Nanobody substitutions against ribosome-binding factor A

A phenylalanine in a loop of bacterial ribosome-binding factor A marks the site studied here. A proline, an isoleucine and a methionine add to its nonpolar surface, and arginines and glutamates from nearby helices border it. The binder is a nanobody. No experimental measurements are used: both structures and binding effects are computational predictions.

Target: MGGKIERRQKKLESLIRKEIEDVIRREVSDPRIIFFTITSVKISPDLRHVKVMISFMGSEEEKRIAFEGIKSAEKYIQNRLAKRLSIKYMPSVEFLLDERKEYRIEEILKEIRDERDKKKDS

Starting nanobody: QVQLQESGGGLVQAGGSLRLSCTTSGLTSNIRSISWFRQAPGEEREFVGAIRLSIDYTDYADSVKGRFTISRDNAKNTFYLQMNSLKTEDTAVYYCAALAYDPSAPGGYSNYWGQGTQVTVSS

Predicted structure:
């Protein structure tokens, strides 16, 4: 039986996860940040900090560009999220790159491109 | 560097269809992705859909998924947004945008935008 505080943490995490993607899609118009997935949202026990894991489809260079876009919009996203949730104390929002979920696919695609480029040069 | 021109907007009844075009020119080989955004009056510009050219991968906003389709005609340097089953909430100015390689830019890439085309869906 989970505690009342633990259930509220999970409810807030779920609400943030739902709203943060919509904020990015509807209010952050940046072509760098379009092939993304929110892979997890975790709020600290004191409800002061939330970490948002985000993954991107693309090469390492495309991921870097996308993550730079997210970090530049991080404070704006936090402010918009605070307004949407109508909560008194909005936790600080930090985006972190989730490399594990998209890593294998991107490396396979890179190897295919590299093999093609080597054959063309040889 | 890259120039974009939207066309094909207009007035259409709800349930109808419309095809938008985004014609690209300039250093078009530098383009890495083409995306569509839309903006209704008093709203922020929102994502509609995009195509990543290296792998022909497409993604769409949930609100348009299954109704809108992006395609391309390489010979014409043109990208299309096919919009089916249009709703009044699809009324907006539609923009295409390109993420393109730009060695003079700090991150090595720049965003380029068209001027937009109006789509109006009447009930």
């Amino acid at each position: 039986m989970g505690g009342k505080i633990e259930r509220r943490q999970k409810k807030l995490e779920s609400l943030i996860r739902k709203e943060i993607e919509d904020v990015i899609r509807r209010e952050v118009s940046d072509p760098r940040i379009i092939f993304f997935t929110i892979t997890s949202v975790k709020i600290s026990p004191d409800l002061r900090h939330v970490k948002v894991m985000i993954s991107f489809m693309g090469s390492e260079e495309e991921k870097r560009i996308a993550f730079e876009g997210i970090k530049s919009a991080e404070k704006y996203i936090q402010n918009r999220l605070a307004k949407r949730l109508s909560i008194k104390y909005m936790p600080s929002v930090e985006f972190l790159l989730d490399e594990r979920k998209e890593y294998r696919i991107e490396e396979i695609l890179k190897e295919i491109r590299d093999e093609r480029d080597k054959k063309k040069d040889s | 560097q890259v120039q974009l021109q939207e066309s094909g907007g207009g007035l259409v009844q709800a349930g109808g269809s419309l095809r938008l075009s985004c014609t690209t020119s300039g250093l078009t080989s530098n383009i890495r992705s083409i995306s569509w955004f839309r903006q209704a009056p008093g709203e922020e510009r929102e994502f509609v859909g995009a195509i990543r050219l290296s792998i022909d991968y497409t993604d769409y906003a949930d609100s348009v998924k299954g109704r809108f389709t992006i395609s391309r005609d390489n010979a014409k340097n043109t990208f299309y947004l096919q919009m089916n089953s249009l709703k009044t909430e699809d009324t907006a100015v539609y923009y295409c945008a390109a993420l393109a390689y730009d060695p003079s830019a700090p991150g090595g890439y720049s965003n380029y935008w068209g001027q937009g085309t109006q789509v109006t869906v009447s009930s």

Numbering is sequential along each chain rather than by an antibody scheme. At the start, the nanobody's CDR2 loop covers target Phe35, CDR3 reaches the helix bearing target Glu61 and Ile65, and the framework lies along target Arg25 to Pro31. Each trial makes substitutions in the parent, meaning the best nanobody so far.

Trial 1 tests Tyr109Pro + Asn111His; predicted target binding is greatly diminished. In the parent's CDR3, Tyr109 rests on target Glu61 and Ile65, and Asn111 on target Pro31. The mutant has no reliable binding pose. Proline removes the aromatic ring and constrains the backbone, while histidine adds bulk, so either could be responsible.

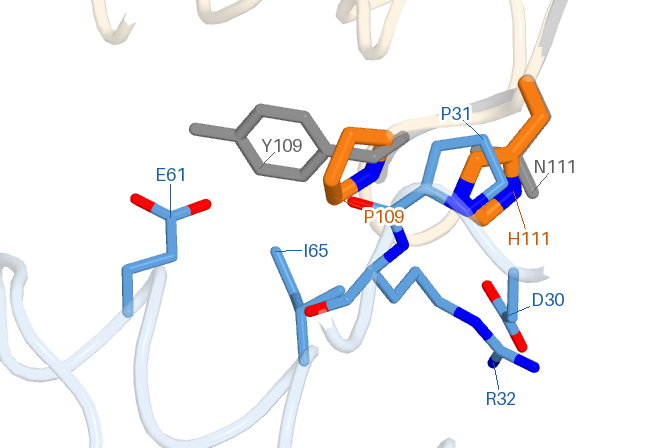
Tyr109Pro and Asn111His are overlaid on the parent's pose near target Pro31, Glu61 and Ile65, with old side chains gray, new ones orange and target residues blue. These views use one predicted model apiece and draw its polar contacts as dashes; the description keeps to bonds found in a majority of the models.

In trial 2, the Arg52Lys + Asn111Asp mutant should bind far less avidly than the parent. Arg52 in CDR2 lies against target Phe35 and forms a salt bridge with target Glu62. Lysine keeps that positive charge, whereas aspartate brings a negative one to the contact with target Pro31. No dependable pose emerges to separate their effects.

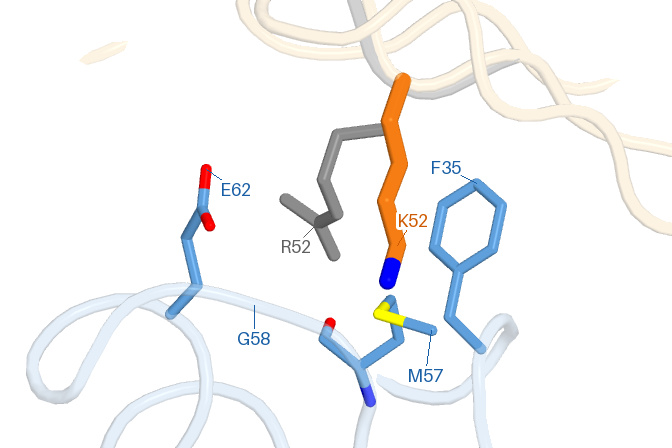
Arg52Lys is overlaid on the parent's pose beside target Phe35, Met57 and Glu62.

For binding in trial 3, Arg52Phe + Ala97Trp + Gly107Trp is predicted to be very harmful. Phenylalanine cannot replace the salt bridge to target Glu62. In CDR3, tryptophans replace Ala97, which grazes target Pro31, and Gly107, whose backbone hydrogen-bonds to target Arg64. Lost charge pairing and crowding are both plausible, but the mutant cannot be placed with confidence.

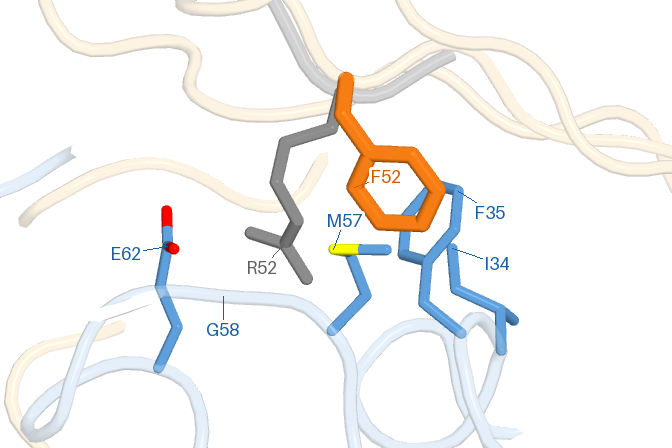
Arg52Phe is superimposed on the parent's pose near target Phe35 and Glu62.

Trial 4 tests Asp59His + Tyr109Trp; computed binding drops sharply. Asp59 in CDR2 pairs with target Arg25 and touches target Phe35, and histidine lacks its negative charge. Tryptophan keeps position 109 aromatic but presents a larger ring to target Glu61 and Ile65. The resulting pose is too uncertain to show which matters.

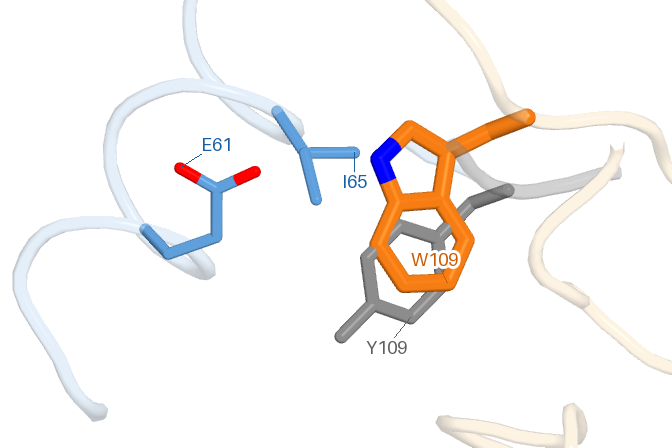
Tyr109Trp is shown with target Glu61 and Ile65.

In trial 5, the Ser35Tyr + Tyr57Phe mutant should bind much less avidly than the parent. The nanobody's Ser35, in CDR1, only brushes target Pro31 and Ile34, and a tyrosine may not fit there. Its Tyr57, in CDR2, lies on target Phe35 and Met57 and loses just a hydroxyl. Crowding is a reasonable guess, though no trustworthy pose supports it.

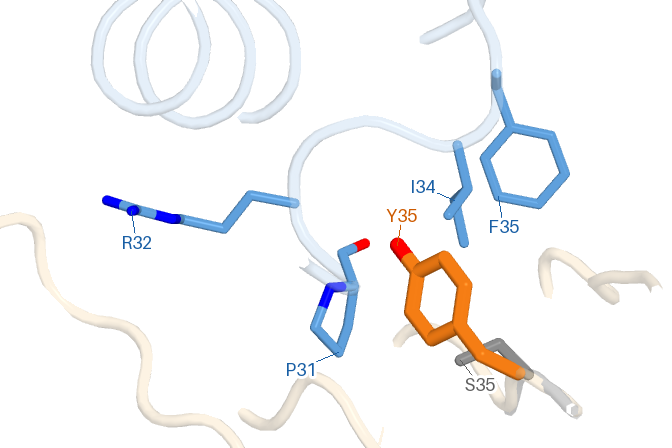
The nanobody's Ser35Tyr is overlaid on the parent's pose near target Pro31, Ile34 and Phe35.

For binding in trial 6, Tyr57Lys + Gly107Pro + Tyr109Ser is predicted to be strongly detrimental. Two aromatic rings go at once, one from target Phe35 and Met57, the other from target Glu61 and Ile65. Proline also restricts the backbone that bonds to target Arg64. Any of these could explain why no convincing pose remains.

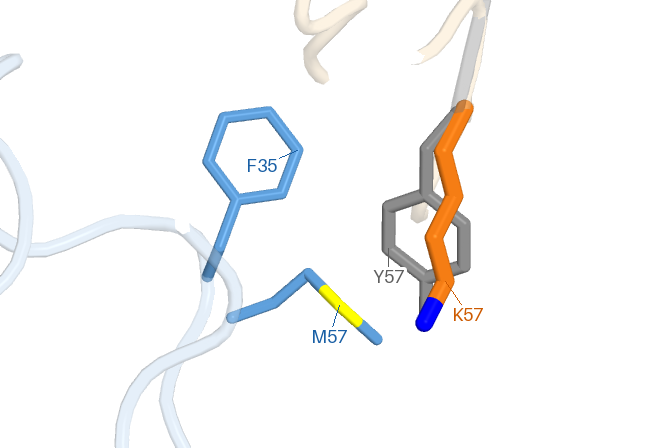
Tyr57Lys is placed on the parent's pose beside target Phe35 and Met57.

Trial 7 tests Ile55Gly + Asn111Asp; predicted binding is much weakened, and the pose is unresolved. Ile55 in CDR2 makes only a glancing contact with target Met57. Aspartate at 111 recurs from trial 2, and it may be repelled by target Asp30, next to Pro31. Glycine could also loosen CDR2, so the blame is unsettled.

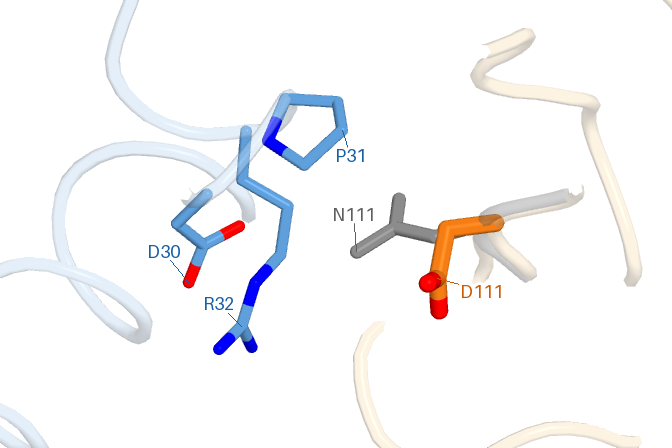
Asn111Asp is overlaid on the parent's pose near target Asp30, Pro31 and Arg32.

In trial 8, the Arg52Lys + Gly107Asn mutant should bind far more avidly than the parent. Lys52 keeps the salt bridge to target Glu62 and the contact with target Phe35, and it now also lies against target Met57. Asn107 gives up glycine's backbone bond to target Arg64, but its side chain rests on target Ile65 and hydrogen-bonds to target Glu68. The unchanged Leu99 of CDR3 gains a contact with target Arg32.

Lysine's flexible hydrocarbon chain and charged tip seem suited to a spot where nonpolar residues meet a glutamate, and asparagine's small amide can likewise serve a mixed surface. Neither substitution can claim the gain alone. Since lysine is acceptable here, suspicion in trial 2 shifts toward Asp111. This mutant becomes the parent.

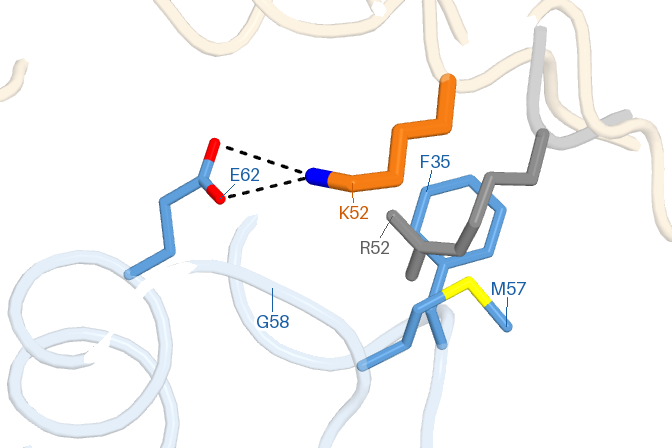
Arg52Lys is shown with target Phe35, Met57 and Glu62.

For binding in trial 9, Ala50Val + Tyr57Asp + Asp59Lys is predicted to be very damaging. Ala50 in CDR2 sits against target Ile34 and Phe35, where valine needs more room. Aspartate replaces the ring covering target Phe35 and Met57, and lysine turns the attraction to target Arg25 into a likely repulsion. The modelling finds no reliable pose.

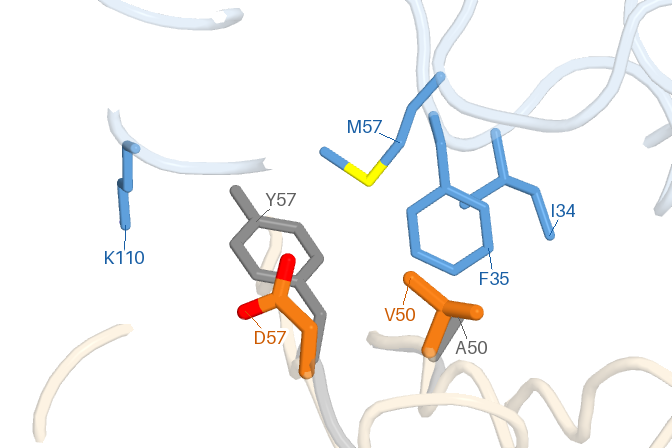
Ala50Val and Tyr57Asp are superimposed on the parent's pose near target Ile34, Phe35 and Met57.

Trial 10 tests Ile51Val + Asp59Leu + Tyr109Arg; expected binding falls steeply. Trimming Ile51, a CDR2 residue that scarcely meets target Phe35, looks mild. Leucine, however, cannot pair with target Arg25. Arginine might complement target Glu61, yet it sacrifices the ring lying on target Ile65. With the pose undetermined, these remain inferences.

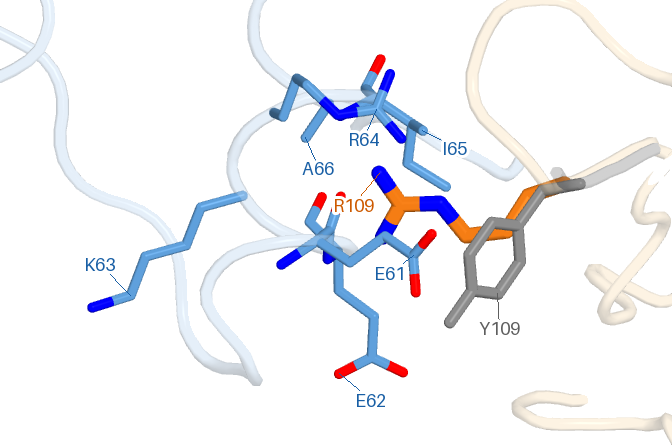
Tyr109Arg is overlaid on the parent's pose near target Glu61, Glu62 and Ile65.

In trial 11, the Ser33Phe + Ala97Pro + Tyr109Arg mutant should bind far less avidly than the parent. Ser33 in CDR1 lightly touches target Pro31 and Phe35, and Ala97 skims target Pro31. The replacements add bulk and rigidity, while position 109 again loses its ring. No credible pose results, so the nearby target glutamates appear unable to rescue this combination through arginine.

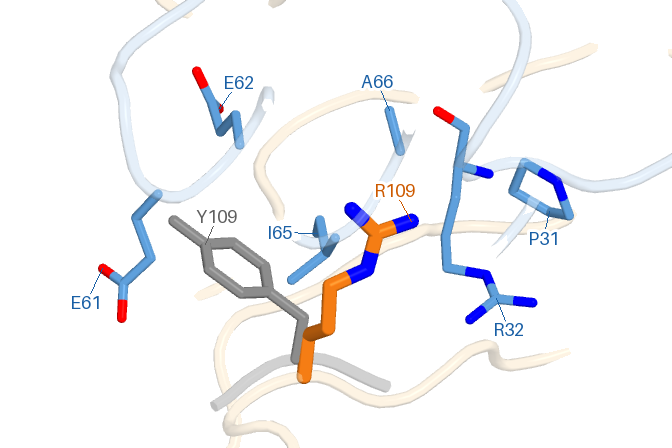
Tyr109Arg is placed on the parent's pose with target Pro31, Glu61, Glu62 and Ile65.

For binding in trial 12, Ser33Thr + Ile55Gly + Tyr101Lys is predicted to be beneficial. Thr33 lightly touches target Ile34 and Phe35, where serine touched Pro31 and Phe35. Gly55 gives up isoleucine's marginal contacts with target Met57 and Glu115. In CDR3, Tyr101 has no persistent target contact, whereas Lys101 just reaches target Glu61, perhaps adding some electrostatic attraction.

Such faint contacts do not readily explain the gain. The tolerance of Gly55 does, however, point again to Asp111 as the likelier problem in trial 7. All three substitutions are carried forward into the new parent.

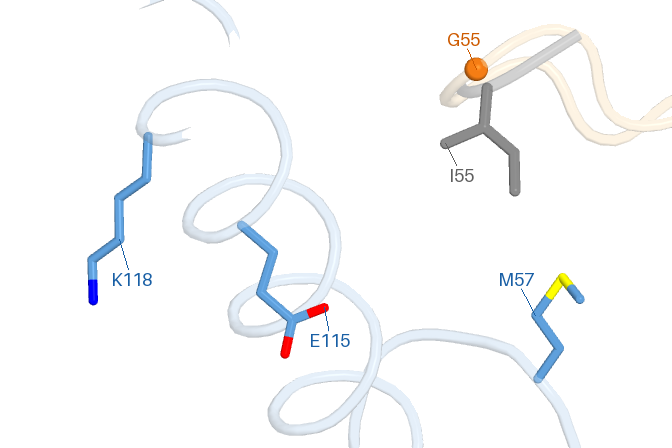
Ile55Gly is shown with target Met57, Glu115 and Lys118.

Trial 13 tests Tyr57Arg + Asp59Leu; predicted binding is greatly reduced, with no well-defined pose. The parent's Tyr57 still covers target Phe35 and Met57, and its Asp59 pairs with target Arg25 while touching Phe35. The mutant puts a charge against the nonpolar patch and removes one from the salt bridge, and either mismatch could be costly.

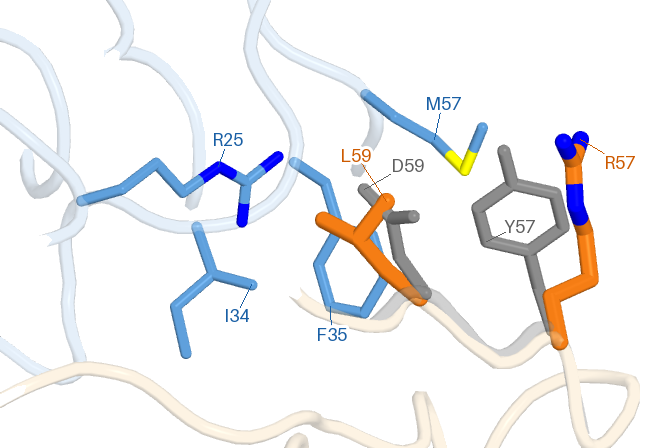
Tyr57Arg and Asp59Leu are overlaid on the parent's pose near target Arg25, Phe35 and Met57.

In trial 14, the Ala50Tyr + Asn111Asp mutant should bind much less avidly than the parent. Tyrosine is far larger than the alanine nestled against target Ile34 and Phe35. In this parent, Asn111 hydrogen-bonds to target Asp30 as well as touching Pro31, and a charged aspartate cannot donate that bond. Again the mutant cannot be confidently positioned.

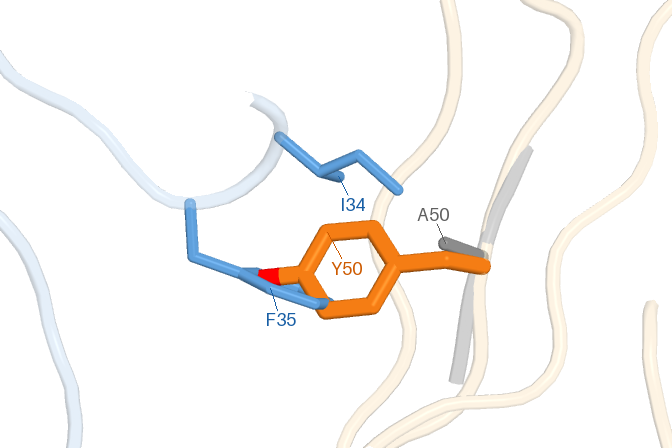
Ala50Tyr is superimposed on the parent's pose beside target Ile34 and Phe35.

For binding in trial 15, Ala50Ser + Tyr109Phe is predicted to be very harmful. Serine adds a hydroxyl against nonpolar target Ile34 and Phe35. Phenylalanine removes one from Tyr109, which now hydrogen-bonds to target Glu61 and lies along Glu61, Glu62 and Ile65. Even these modest changes leave no dependable pose, suggesting that at least one position is very selective.

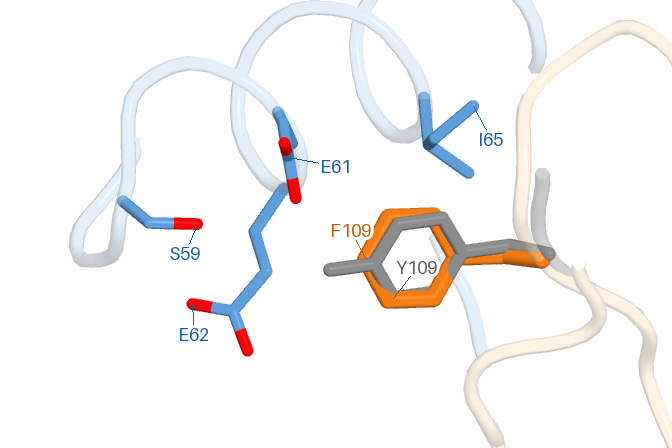
Tyr109Phe is overlaid on the parent's pose near target Glu61, Glu62 and Ile65.

Trial 16 tests Ala97Pro + Asn111Tyr; computed binding is greatly diminished. Here the mutant does have a pose. Pro97 presses more closely on target Pro31 than alanine does, and Tyr111 keeps its contact with that proline, but the hydrogen bond to target Asp30 disappears. That loss, or strain from proline in CDR3, may outweigh the added packing.

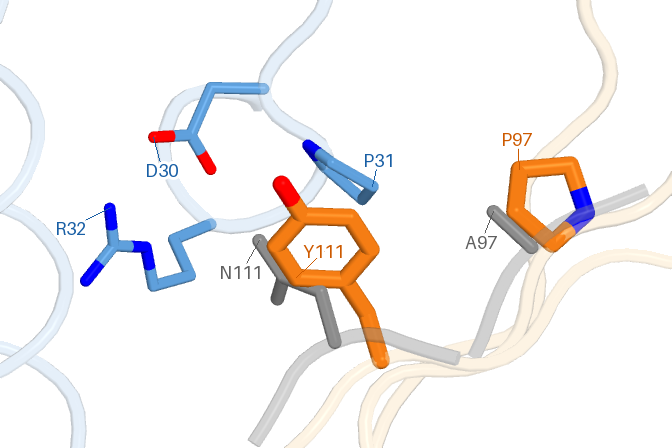
Ala97Pro and Asn111Tyr are shown with target Asp30, Pro31 and Arg32.

The best design overall comes from trial 12 and carries Ser33Thr + Arg52Lys + Ile55Gly + Tyr101Lys + Gly107Asn. It is predicted to bind far better than the starting nanobody, although its modelled interface is only moderately confident.

Final nanobody: QVQLQESGGGLVQAGGSLRLSCTTSGLTSNIRTISWFRQAPGEEREFVGAIKLSGDYTDYADSVKGRFTISRDNAKNTFYLQMNSLKTEDTAVYYCAALAKDPSAPNGYSNYWGQGTQVTVSS

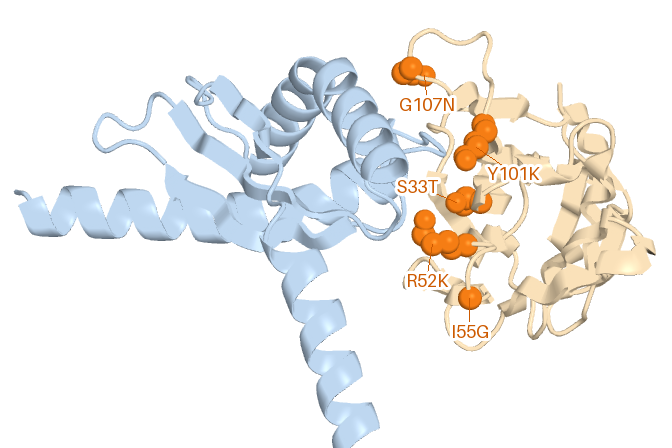
The whole final complex shows the target in pale blue and the nanobody in pale orange, with side chains that differ from the start as orange spheres.

The predictions favor a binder that covers target Ile34, Phe35 and Met57 with a small nonpolar residue at 50, tyrosine at 57 and lysine at 52, which also pairs with target Glu62. They favor aspartate at 59 opposite target Arg25. In CDR3, they favor hydrogen-bond donors facing the target's acids: Asn107 for Glu68, Tyr109 for Glu61 and Asn111 for Asp30, each also packing against target Ile65 or Pro31. The framework, never varied, supplies Phe37 and Trp113 against target Pro31, Glu46 opposite target Arg26, and backbone bonds from Arg45 and Phe47 to target Ser29 and Arg25.

Because every trial combines substitutions, the cautions are inferences too. The predictions discourage bulky rings at nanobody positions 33, 35, 50 and 97, charge at 57, loss of the acid at 59, and replacement of Tyr109 or Asn111, especially with an acid beside target Asp30.